Antibody recognition of a winged helix-turn-helix regulator

The target is a winged helix-turn-helix transcriptional regulator from a Vulcanimicrobiota bacterium: MFGTAGLDSIFSALGDPTRRRMVERLARGPLRISDVAAGFAMSQPAISKHVKILERSGLVRREVVGREHRLRLSPVAMESASSWIERQRGYWTAAFDRLDAYLKPASAKGRRKKWAPTS

The starting binder is an antibody Fv, numbered sequentially along each chain: VH: QVQLVQSGAEVKKPGSSVKVSCKASGGSISSLAVSWVRQAPGQGLEWMGWIYPSSGITNYAQKFQGRVIITADESSNTAYMELNSLKSEDTAVYYCAKEVPVPDESDGDDGFADVYIWGQGTMVTVSS VL: DIVLTQTPLSLPVSLGDQASISCRSSQSLLLLLFLNSLHWYLQKPGQSPKLLIYKVSNRLSGVPDRFSGSGSGTDFTLKISRVEAEDLGVYFCSQEGLGNPWTFGAGTKLELK

In silico complex, binder last:
Amino acid sequence: MFGTAGLDSIFSALGDPTRRRMVERLARGPLRISDVAAGFAMSQPAISKHVKILERSGLVRREVVGREHRLRLSPVAMESASSWIERQRGYWTAAFDRLDAYLKPASAKGRRKKWAPTS
Amino acid sequence: QVQLVQSGAEVKKPGSSVKVSCKASGGSISSLAVSWVRQAPGQGLEWMGWIYPSSGITNYAQKFQGRVIITADESSNTAYMELNSLKSEDTAVYYCAKEVPVPDESDGDDGFADVYIWGQGTMVTVSS
Amino acid sequence: DIVLTQTPLSLPVSLGDQASISCRSSQSLLLLLFLNSLHWYLQKPGQSPKLLIYKVSNRLSGVPDRFSGSGSGTDFTLKISRVEAEDLGVYFCSQEGLGNPWTFGAGTKLELK
Repeated sequence: MFGTAGLDSIFSALGDPTRRRMVERLARGPLRISDVAAGFAMSQPAISKHVKILERSGLVRREVVGREHRLRLSPVAMESASSWIERQRGYWTAAFDRLDAYLKPASAKGRRKKWAPTS
Repeated sequence: QVQLVQSGAEVKKPGSSVKVSCKASGGSISSLAVSWVRQAPGQGLEWMGWIYPSSGITNYAQKFQGRVIITADESSNTAYMELNSLKSEDTAVYYCAKEVPVPDESDGDDGFADVYIWGQGTMVTVSS
Repeated sequence: DIVLTQTPLSLPVSLGDQASISCRSSQSLLLLLFLNSLHWYLQKPGQSPKLLIYKVSNRLSGVPDRFSGSGSGTDFTLKISRVEAEDLGVYFCSQEGLGNPWTFGAGTKLELK
């Protein structure tokens, strides 16, 4: 996992719908590249390019067993991106709670804010 | 377009085995996953495992590990689920479900979502 | 395993009513990969489950627009704006994701009063 550059690379890799679908398929376990690429109307070089981007980002690791190439998700890479998003949601929730308390009349102090993101 | 037709109902004795077939038409069994899910009478749905037919890679629910064998035969376009050492609590309708891509406009008009379509179900009754 | 808890388990309605069904997951489904991993099925008597809504809010082609899904994190909702006779049956939510088995809610029976 690369520091800040690694996180940029992870989000850049997930910015493409084809690569997001490939990652979704790998969520169940390691798969052959043909399974990960199933249903996409694209050339072998295009598939290979997407796989390389996923590998370089650290989201996906390639395993070779004999002649078979299998891809596997990195849970650590996924957790890194997820943790960043969850931390930002926490800041927004806290900011809304502070703003809501500031704007309410004193007699209404302690009411739950009227809008908050779910979990 | 893809349709799944399962083998007929079976009555089995405890300790025996059952093998249910799931034949695809209008599309290939081979691309993406086939899952098996069962439903005991009046009960909810319980996932048993999946196979990727093109690779033969399987994953079984822990509850069924050691008793279930899921296979596929690409040449006959058919997936199979075999459940061994049957008990009366294995009485259920057994469904196959096939992952198929459908158009998905949530990411623009360029993508597909992988969703399951289901077979008609196969009743397996285990009684002495 | 991720447990999905549906409420109510039985929902008696009159035709034309709005219906609302809740599904709560035991863990947040708000991972980057799985923000949209929650699905809704309808099982009519004697039939196999039929997919209605995939990835929280997307209607499968052919599903009437009176069905809508929403939610995120741990709380998800299926709404039917005006119940019709063909909507009666048992509704299941389901999820699958990273390293977790495919799991289903216990179901909500939508039935006439």

Every structure and binding effect described here is computed, not measured.

The first candidate is heavy-chain Ser55Tyr + light-chain Leu33Asn. The serine rests against target Arg32 and hydrogen-bonds to Asp35, while the leucine has no stable partner. The variant is predicted to lose much of its affinity, so the starting design remains the current lead. No reliable binding geometry emerges, and the cause cannot be traced to either mutation.

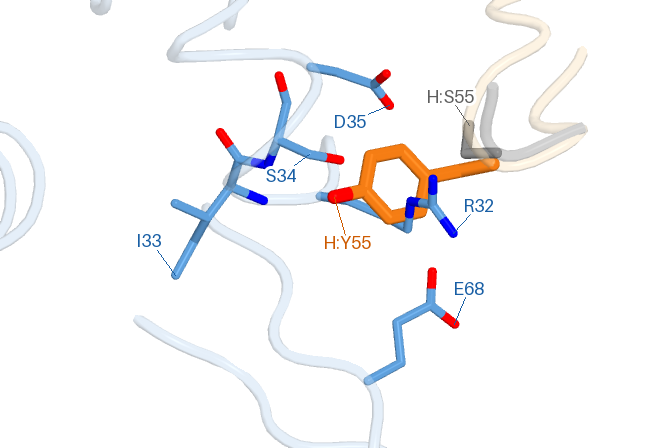
Heavy-chain Ser55Tyr is overlaid on the starting pose, with the old side chain gray, the new one orange, and target Arg32, Ile33, Ser34, Asp35 and Glu68 blue. These views use one predicted model apiece and draw its polar contacts as dashes; the text follows the consensus of the predictions, so the two can differ.

Heavy-chain Phe112Trp enlarges a CDR-H3 residue that lies against target Arg21 and hydrogen-bonds to it through the backbone. The mutation hardly alters the modelled association and is not kept. The packing disappears but the hydrogen bond survives, which suggests that this ring contact contributes little.

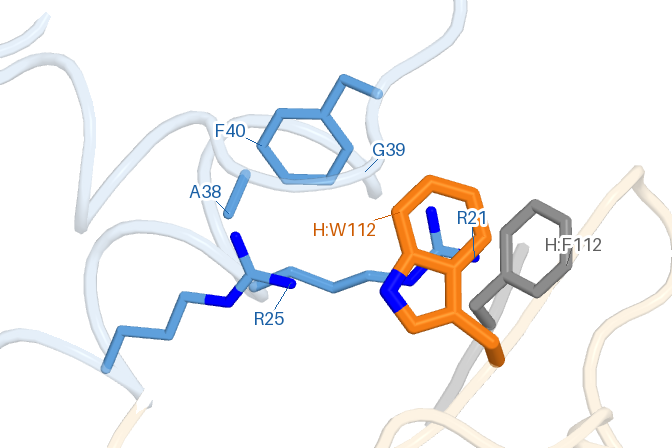
Heavy-chain Phe112Trp is shown with target Arg21, Arg25, Ala38, Gly39 and Phe40.

Heavy-chain Ser31Gly removes a CDR-H1 side chain that only grazes target Ala38. The predicted grip is tighter, and this candidate becomes the current lead. Glycine itself merely brushes target Asp35 and Ala38. Elsewhere, heavy-chain Leu32 now meets target Ala38, heavy-chain Asp114 pairs with target Arg21, and light-chain Leu35 reaches target Ala27, although heavy-chain Asp107 loses its salt bridge to target Arg20. A small, flexible residue may let the neighbouring loops settle closer.

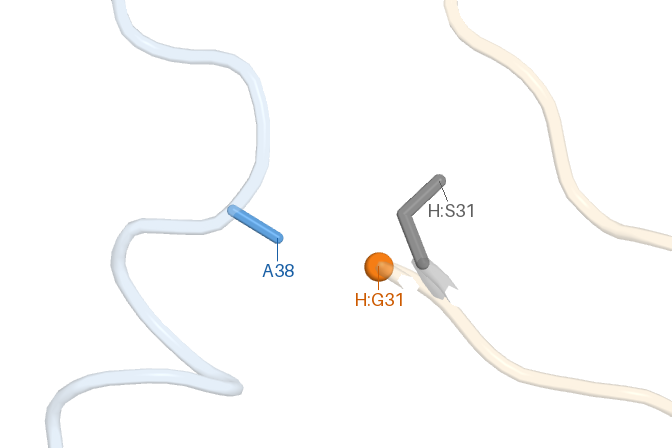
Heavy-chain Ser31Gly is shown with target Ala38.

The next candidate combines heavy-chain Pro101Ile + Asp107Ser with light-chain Leu33Phe + Leu98Phe. Pro101 skims target Arg21, Leu98 contacts target Ala27, and the other two have no lasting contact. The computed effect on affinity is beneficial, and all four are carried forward. Heavy-chain Ile101 meets target Gly39, while Ser107 stays free. Light-chain Phe33 reaches target Leu14, and light-chain Phe98 spans target Ala27, Leu73 and Pro75. Covering more nonpolar surface probably helps, though no single mutation can be credited.

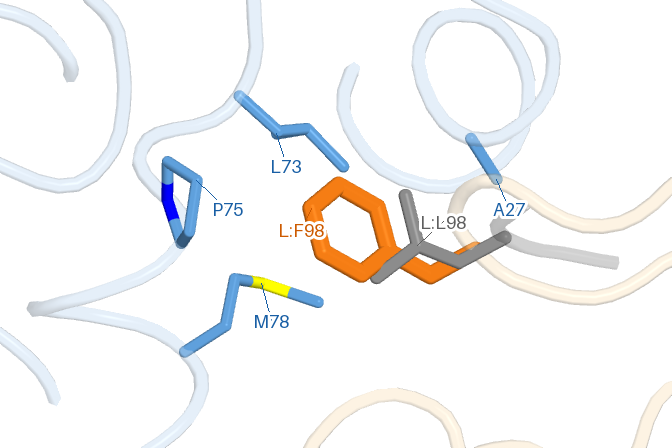
Light-chain Leu98Phe is shown with target Ala27, Leu73, Pro75 and Met78.

Heavy-chain Ser55Asp + Ile57Arg + Asp110Tyr comes with light-chain Lys55Asn. The serine hydrogen-bonds to target Arg32 and Asp35, and the isoleucine lies against target Leu31 and Arg70. The aspartate and lysine form salt bridges with target Arg21 and Glu24, respectively. Carrying these mutations, the binder is expected to bind far worse than the current lead. The pose shifts: heavy-chain Asp55 pairs with target Arg70, heavy-chain Arg57 brings a like charge near that same arginine, and heavy-chain Tyr110 moves onto target Thr18 and Phe40. The lost polar bonds and added repulsion plausibly outweigh the new contacts.

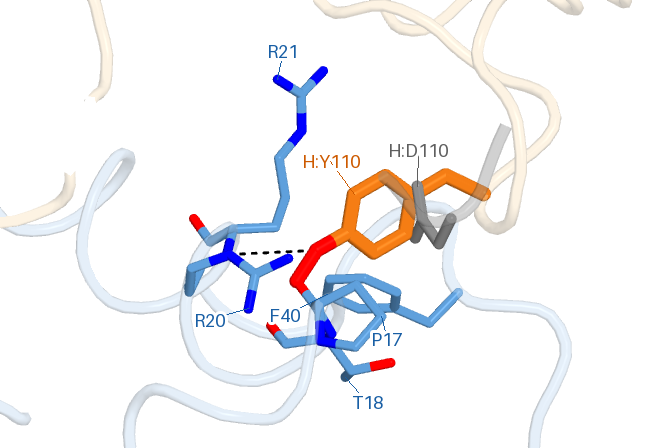
Heavy-chain Asp110Tyr is shown with target Pro17, Thr18, Arg20, Arg21 and Phe40.

Light-chain Leu30Ile reshapes a CDR-L1 residue that leans on target Arg89. The variant roughly keeps its predicted affinity, and the lead is unchanged. Isoleucine finds no stable partner, so the contact appears dispensable.

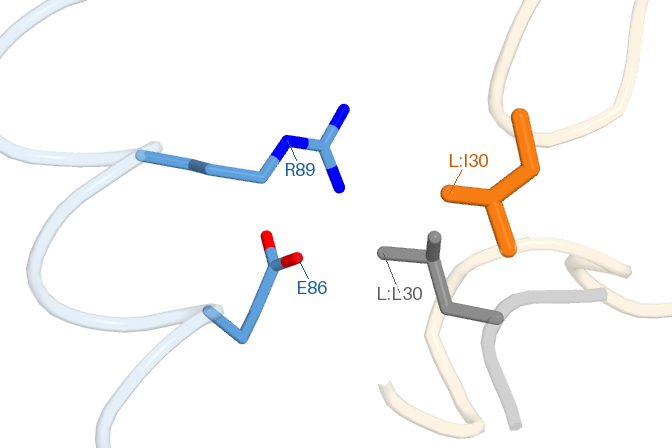
Light-chain Leu30Ile is shown with target Glu86 and Arg89.

In heavy-chain Tyr52Trp + light-chain Leu35Arg, the outgoing tyrosine hydrogen-bonds to target Arg28 and touches Leu31 and Asp35, while the leucine touches target Glu24. Relative to the current lead, the pair weakens the computed association. Tryptophan adds contact with target Arg25 but forfeits the hydrogen bond, and the new arginine forms no salt bridge with target Glu24. The missing hydroxyl or the lost leucine packing could be responsible.

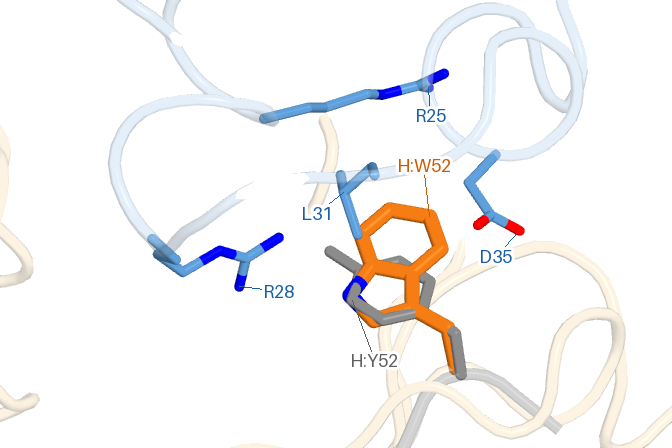
Heavy-chain Tyr52Trp is shown with target Arg25, Arg28, Leu31 and Asp35.

Heavy-chain Ile101Tyr + light-chain Gly99Met alters both CDR3 loops. The isoleucine sits on target Gly39, and the glycine shares a backbone hydrogen bond with target Ala27. The modelled grip is tighter than before, and both mutations join the lead. Tyrosine extends across target Arg21, Gly39 and Phe40, while methionine keeps the backbone bond and adds contact with target Gly29. Both may fill unused space, though their shares are not separated here.

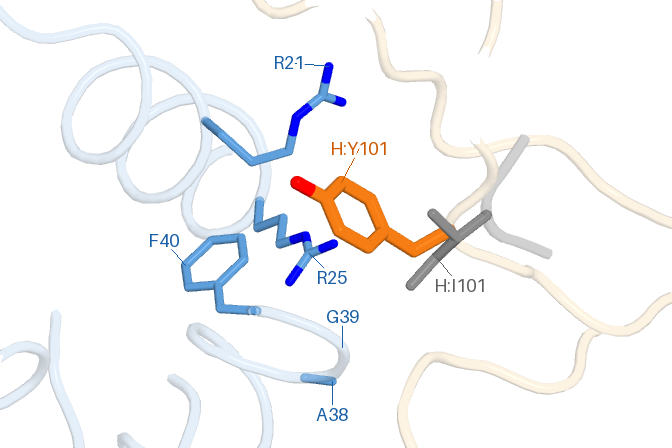
Heavy-chain Ile101Tyr is shown with target Arg21, Arg25, Ala38, Gly39 and Phe40.

Heavy-chain Asp109Ser + Ala113Tyr replaces a CDR-H3 aspartate paired with target Arg20 and an alanine that scarcely reaches target Arg21. The predicted effect on affinity is strongly detrimental. Serine makes no steady contact, and tyrosine lies against target Arg21, which loses its salt bridges to heavy-chain Asp110 and Asp114. The ring may displace these aspartates, compounding the loss at target Arg20.

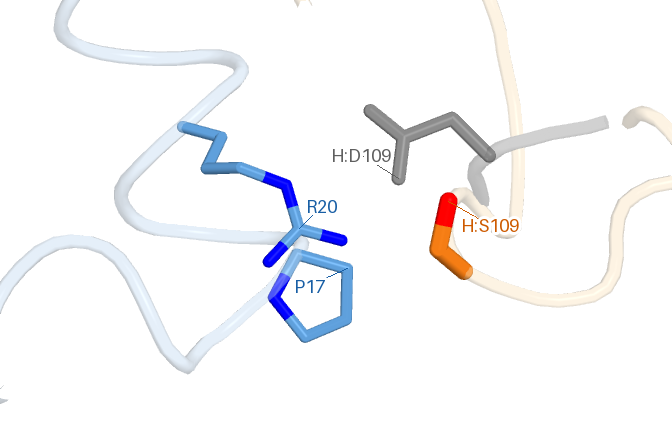
Heavy-chain Asp109Ser is shown with target Pro17 and Arg20.

Heavy-chain Leu32Ile moves the branch point of a side chain that touches target Arg25 and Ala38. With it, the binder is predicted to bind worse than the current lead. Isoleucine keeps only the arginine contact, so branching next to the backbone seems to fit this surface less well.

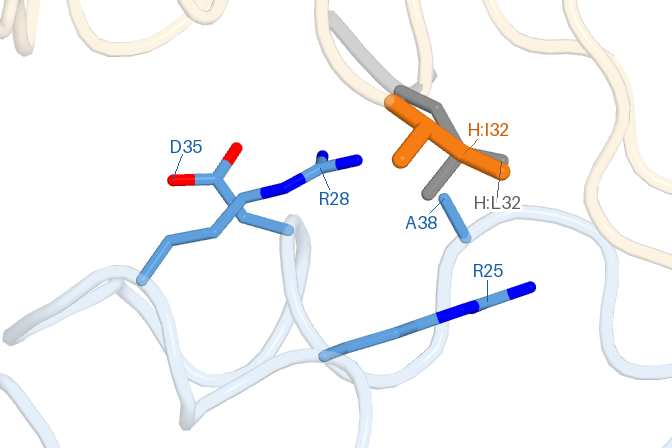
Heavy-chain Leu32Ile is shown with target Arg25, Arg28, Asp35 and Ala38.

Another candidate joins heavy-chain Asp110Ser + Ala113Pro to light-chain Leu32Met + Leu35Phe. The aspartate pairs with target Arg21, which the alanine grazes. Light-chain Leu32 contacts target Met78 and Ser82, and light-chain Leu35 contacts target Glu24. The variant suffers a large loss of computed affinity. Of the new residues only methionine engages the target, now at Leu14, and heavy-chain Asp109 also parts from target Arg20. Lost charge pairing is a likely contributor, perhaps aggravated by proline constraining the loop.

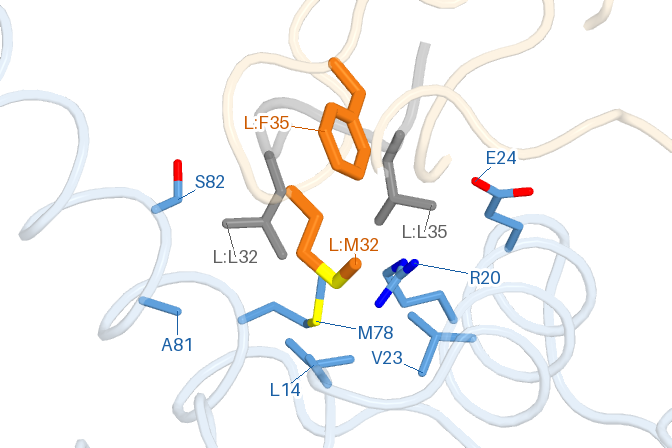
Light-chain Leu32Met + Leu35Phe is shown with target Leu14, Arg20, Val23, Glu24, Met78, Ala81 and Ser82.

Heavy-chain Ser55Ala removes the hydroxyl from the CDR-H2 serine that touches target Arg32 and hydrogen-bonds to Asp35. This greatly weakens the predicted association. Alanine makes only glancing contacts, and heavy-chain Tyr52 loses its hydrogen bond to target Arg28. The serine probably anchors the loop, a reading consistent with the candidates that placed tyrosine or aspartate here.

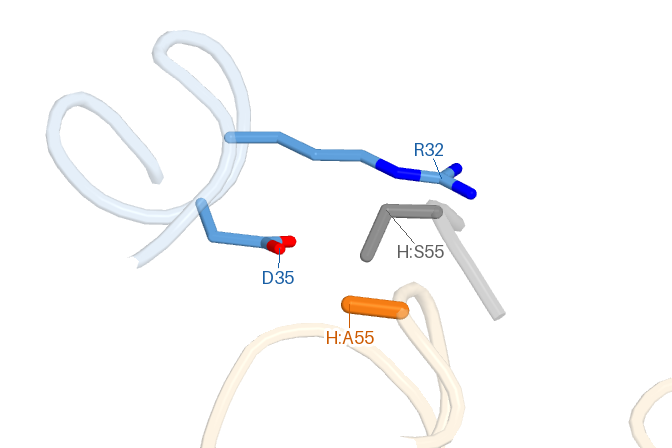
Heavy-chain Ser55Ala is shown with target Arg32 and Asp35.

Light-chain Glu96Leu replaces a CDR-L3 glutamate that lies along target Arg28 and forms a salt bridge with it. The modelled grip is far looser. Leucine preserves the packing but cannot pair with the arginine, which points to the charge as the important feature.

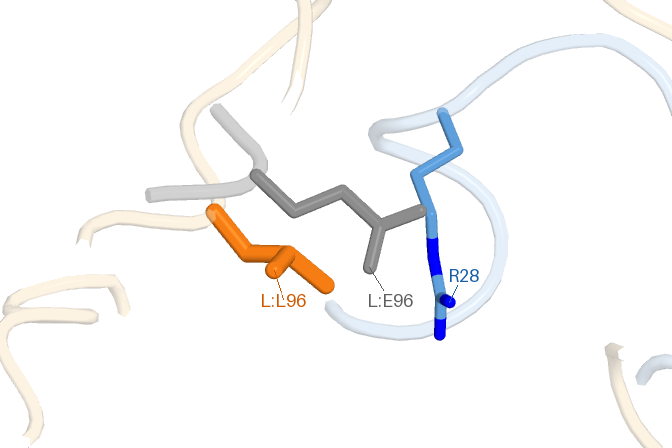
Light-chain Glu96Leu is shown with target Arg28.

Heavy-chain Tyr101Leu exchanges the ring spanning target Arg21, Gly39 and Phe40 for an aliphatic side chain. The expected effect on affinity is detrimental. Leucine retains the first two partners but misses Phe40, as isoleucine did, suggesting that the longer aromatic side chain suits this site.

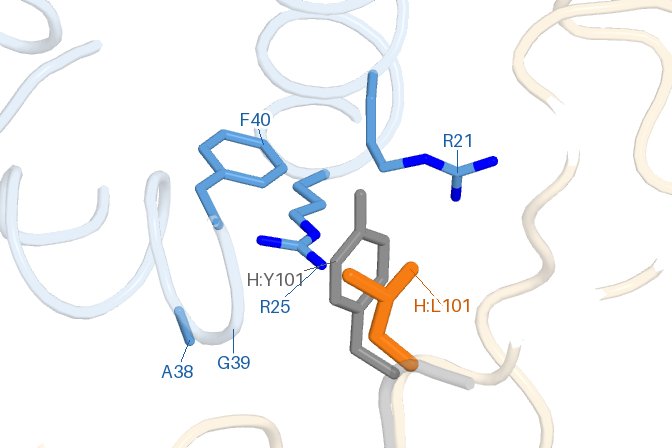
Heavy-chain Tyr101Leu is shown with target Arg21, Arg25, Ala38, Gly39 and Phe40.

Heavy-chain Gly31Tyr places a ring where glycine lightly brushes the target. This candidate is computed to bind worse than the current lead. Tyrosine settles against target Ala38, while light-chain Glu96 loses packing with target Arg28. The local contacts do not explain the decline, but glycine's advantage over both serine and tyrosine may reflect backbone freedom.

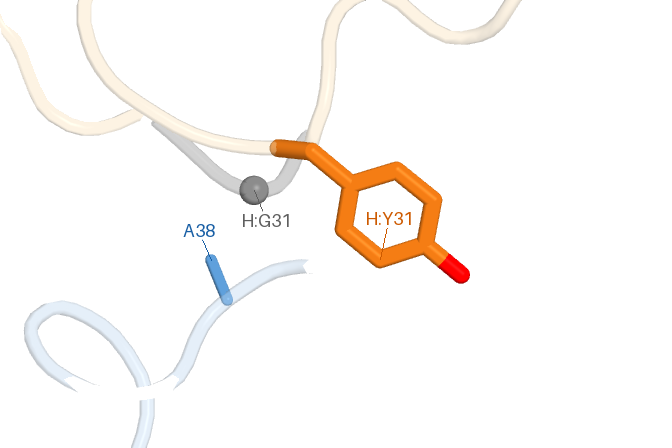
Heavy-chain Gly31Tyr is shown with target Ala38.

Heavy-chain Leu32Phe + Asp110Gln + Asp114Tyr is combined with light-chain Leu35Trp. The heavy-chain leucine touches target Arg25 and Ala38, and the light-chain leucine touches target Glu24. Both aspartates pair with target Arg21, and Asp114 also with target Arg25. The variant is predicted to lose affinity sharply. Its pose is too uncertain to interpret, although removing acids while adding bulk plausibly spoils both charge and shape complementarity.

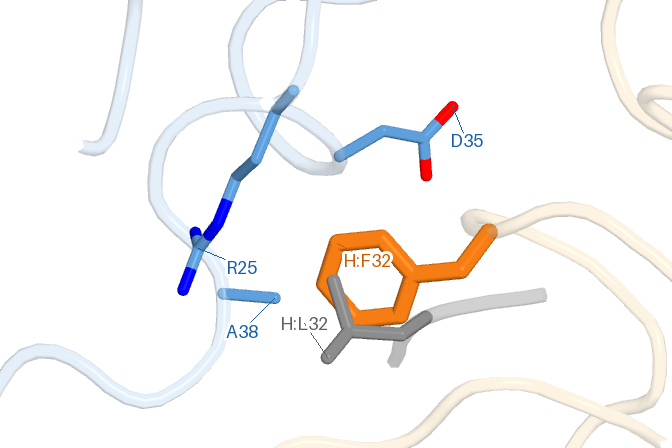
Heavy-chain Leu32Phe is shown with target Arg25, Asp35 and Ala38.

The best design overall carries heavy-chain Ser31Gly + Pro101Tyr + Asp107Ser and light-chain Leu33Phe + Leu98Phe + Gly99Met. Its interface is modelled with confidence, and it is predicted to bind far better than the starting antibody.

Its sequence is: VH: QVQLVQSGAEVKKPGSSVKVSCKASGGSISGLAVSWVRQAPGQGLEWMGWIYPSSGITNYAQKFQGRVIITADESSNTAYMELNSLKSEDTAVYYCAKEVYVPDESSGDDGFADVYIWGQGTMVTVSS VL: DIVLTQTPLSLPVSLGDQASISCRSSQSLLLLFFLNSLHWYLQKPGQSPKLLIYKVSNRLSGVPDRFSGSGSGTDFTLKISRVEAEDLGVYFCSQEGFMNPWTFGAGTKLELK

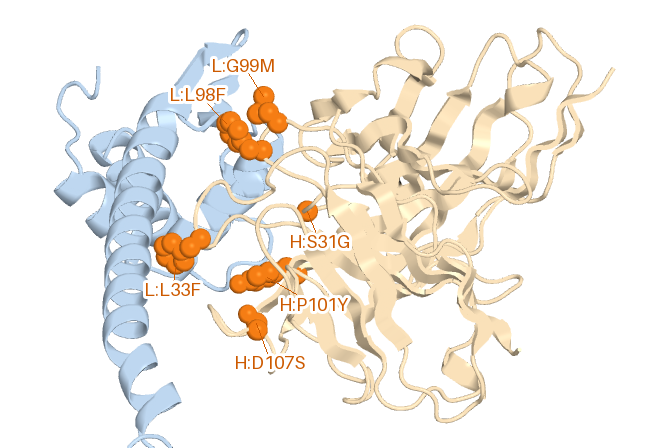
The final complex shows the target in pale blue and the binder in pale orange, with side chains that differ from the start as orange spheres.

For this target, the predictions favor a binder that meets its arginine-rich helix with acidic side chains. Heavy-chain Asp109, Asp110 and Asp114 serve target Arg20, Arg21 and Arg25. Light-chain Glu96 and heavy-chain Glu99 pair with target Arg28, which heavy-chain Trp50, Tyr52 and Tyr116 also surround. Among these acids, only Glu96 is tested alone. Near target Asp35, the preference is for the small hydroxyl side chain of heavy-chain Ser55.

Around this polar core, the predictions favor glycine at heavy-chain position 31, leucine at 32, and an aromatic residue at 101 that reaches target Phe40. Large nonpolar residues at light-chain positions 33, 98 and 99 are also favored, though only as parts of combined changes. The predictions argue against trading salt bridges or hydrogen bonds for bulk, and against assuming that a conservative mutation is harmless where the fit is close.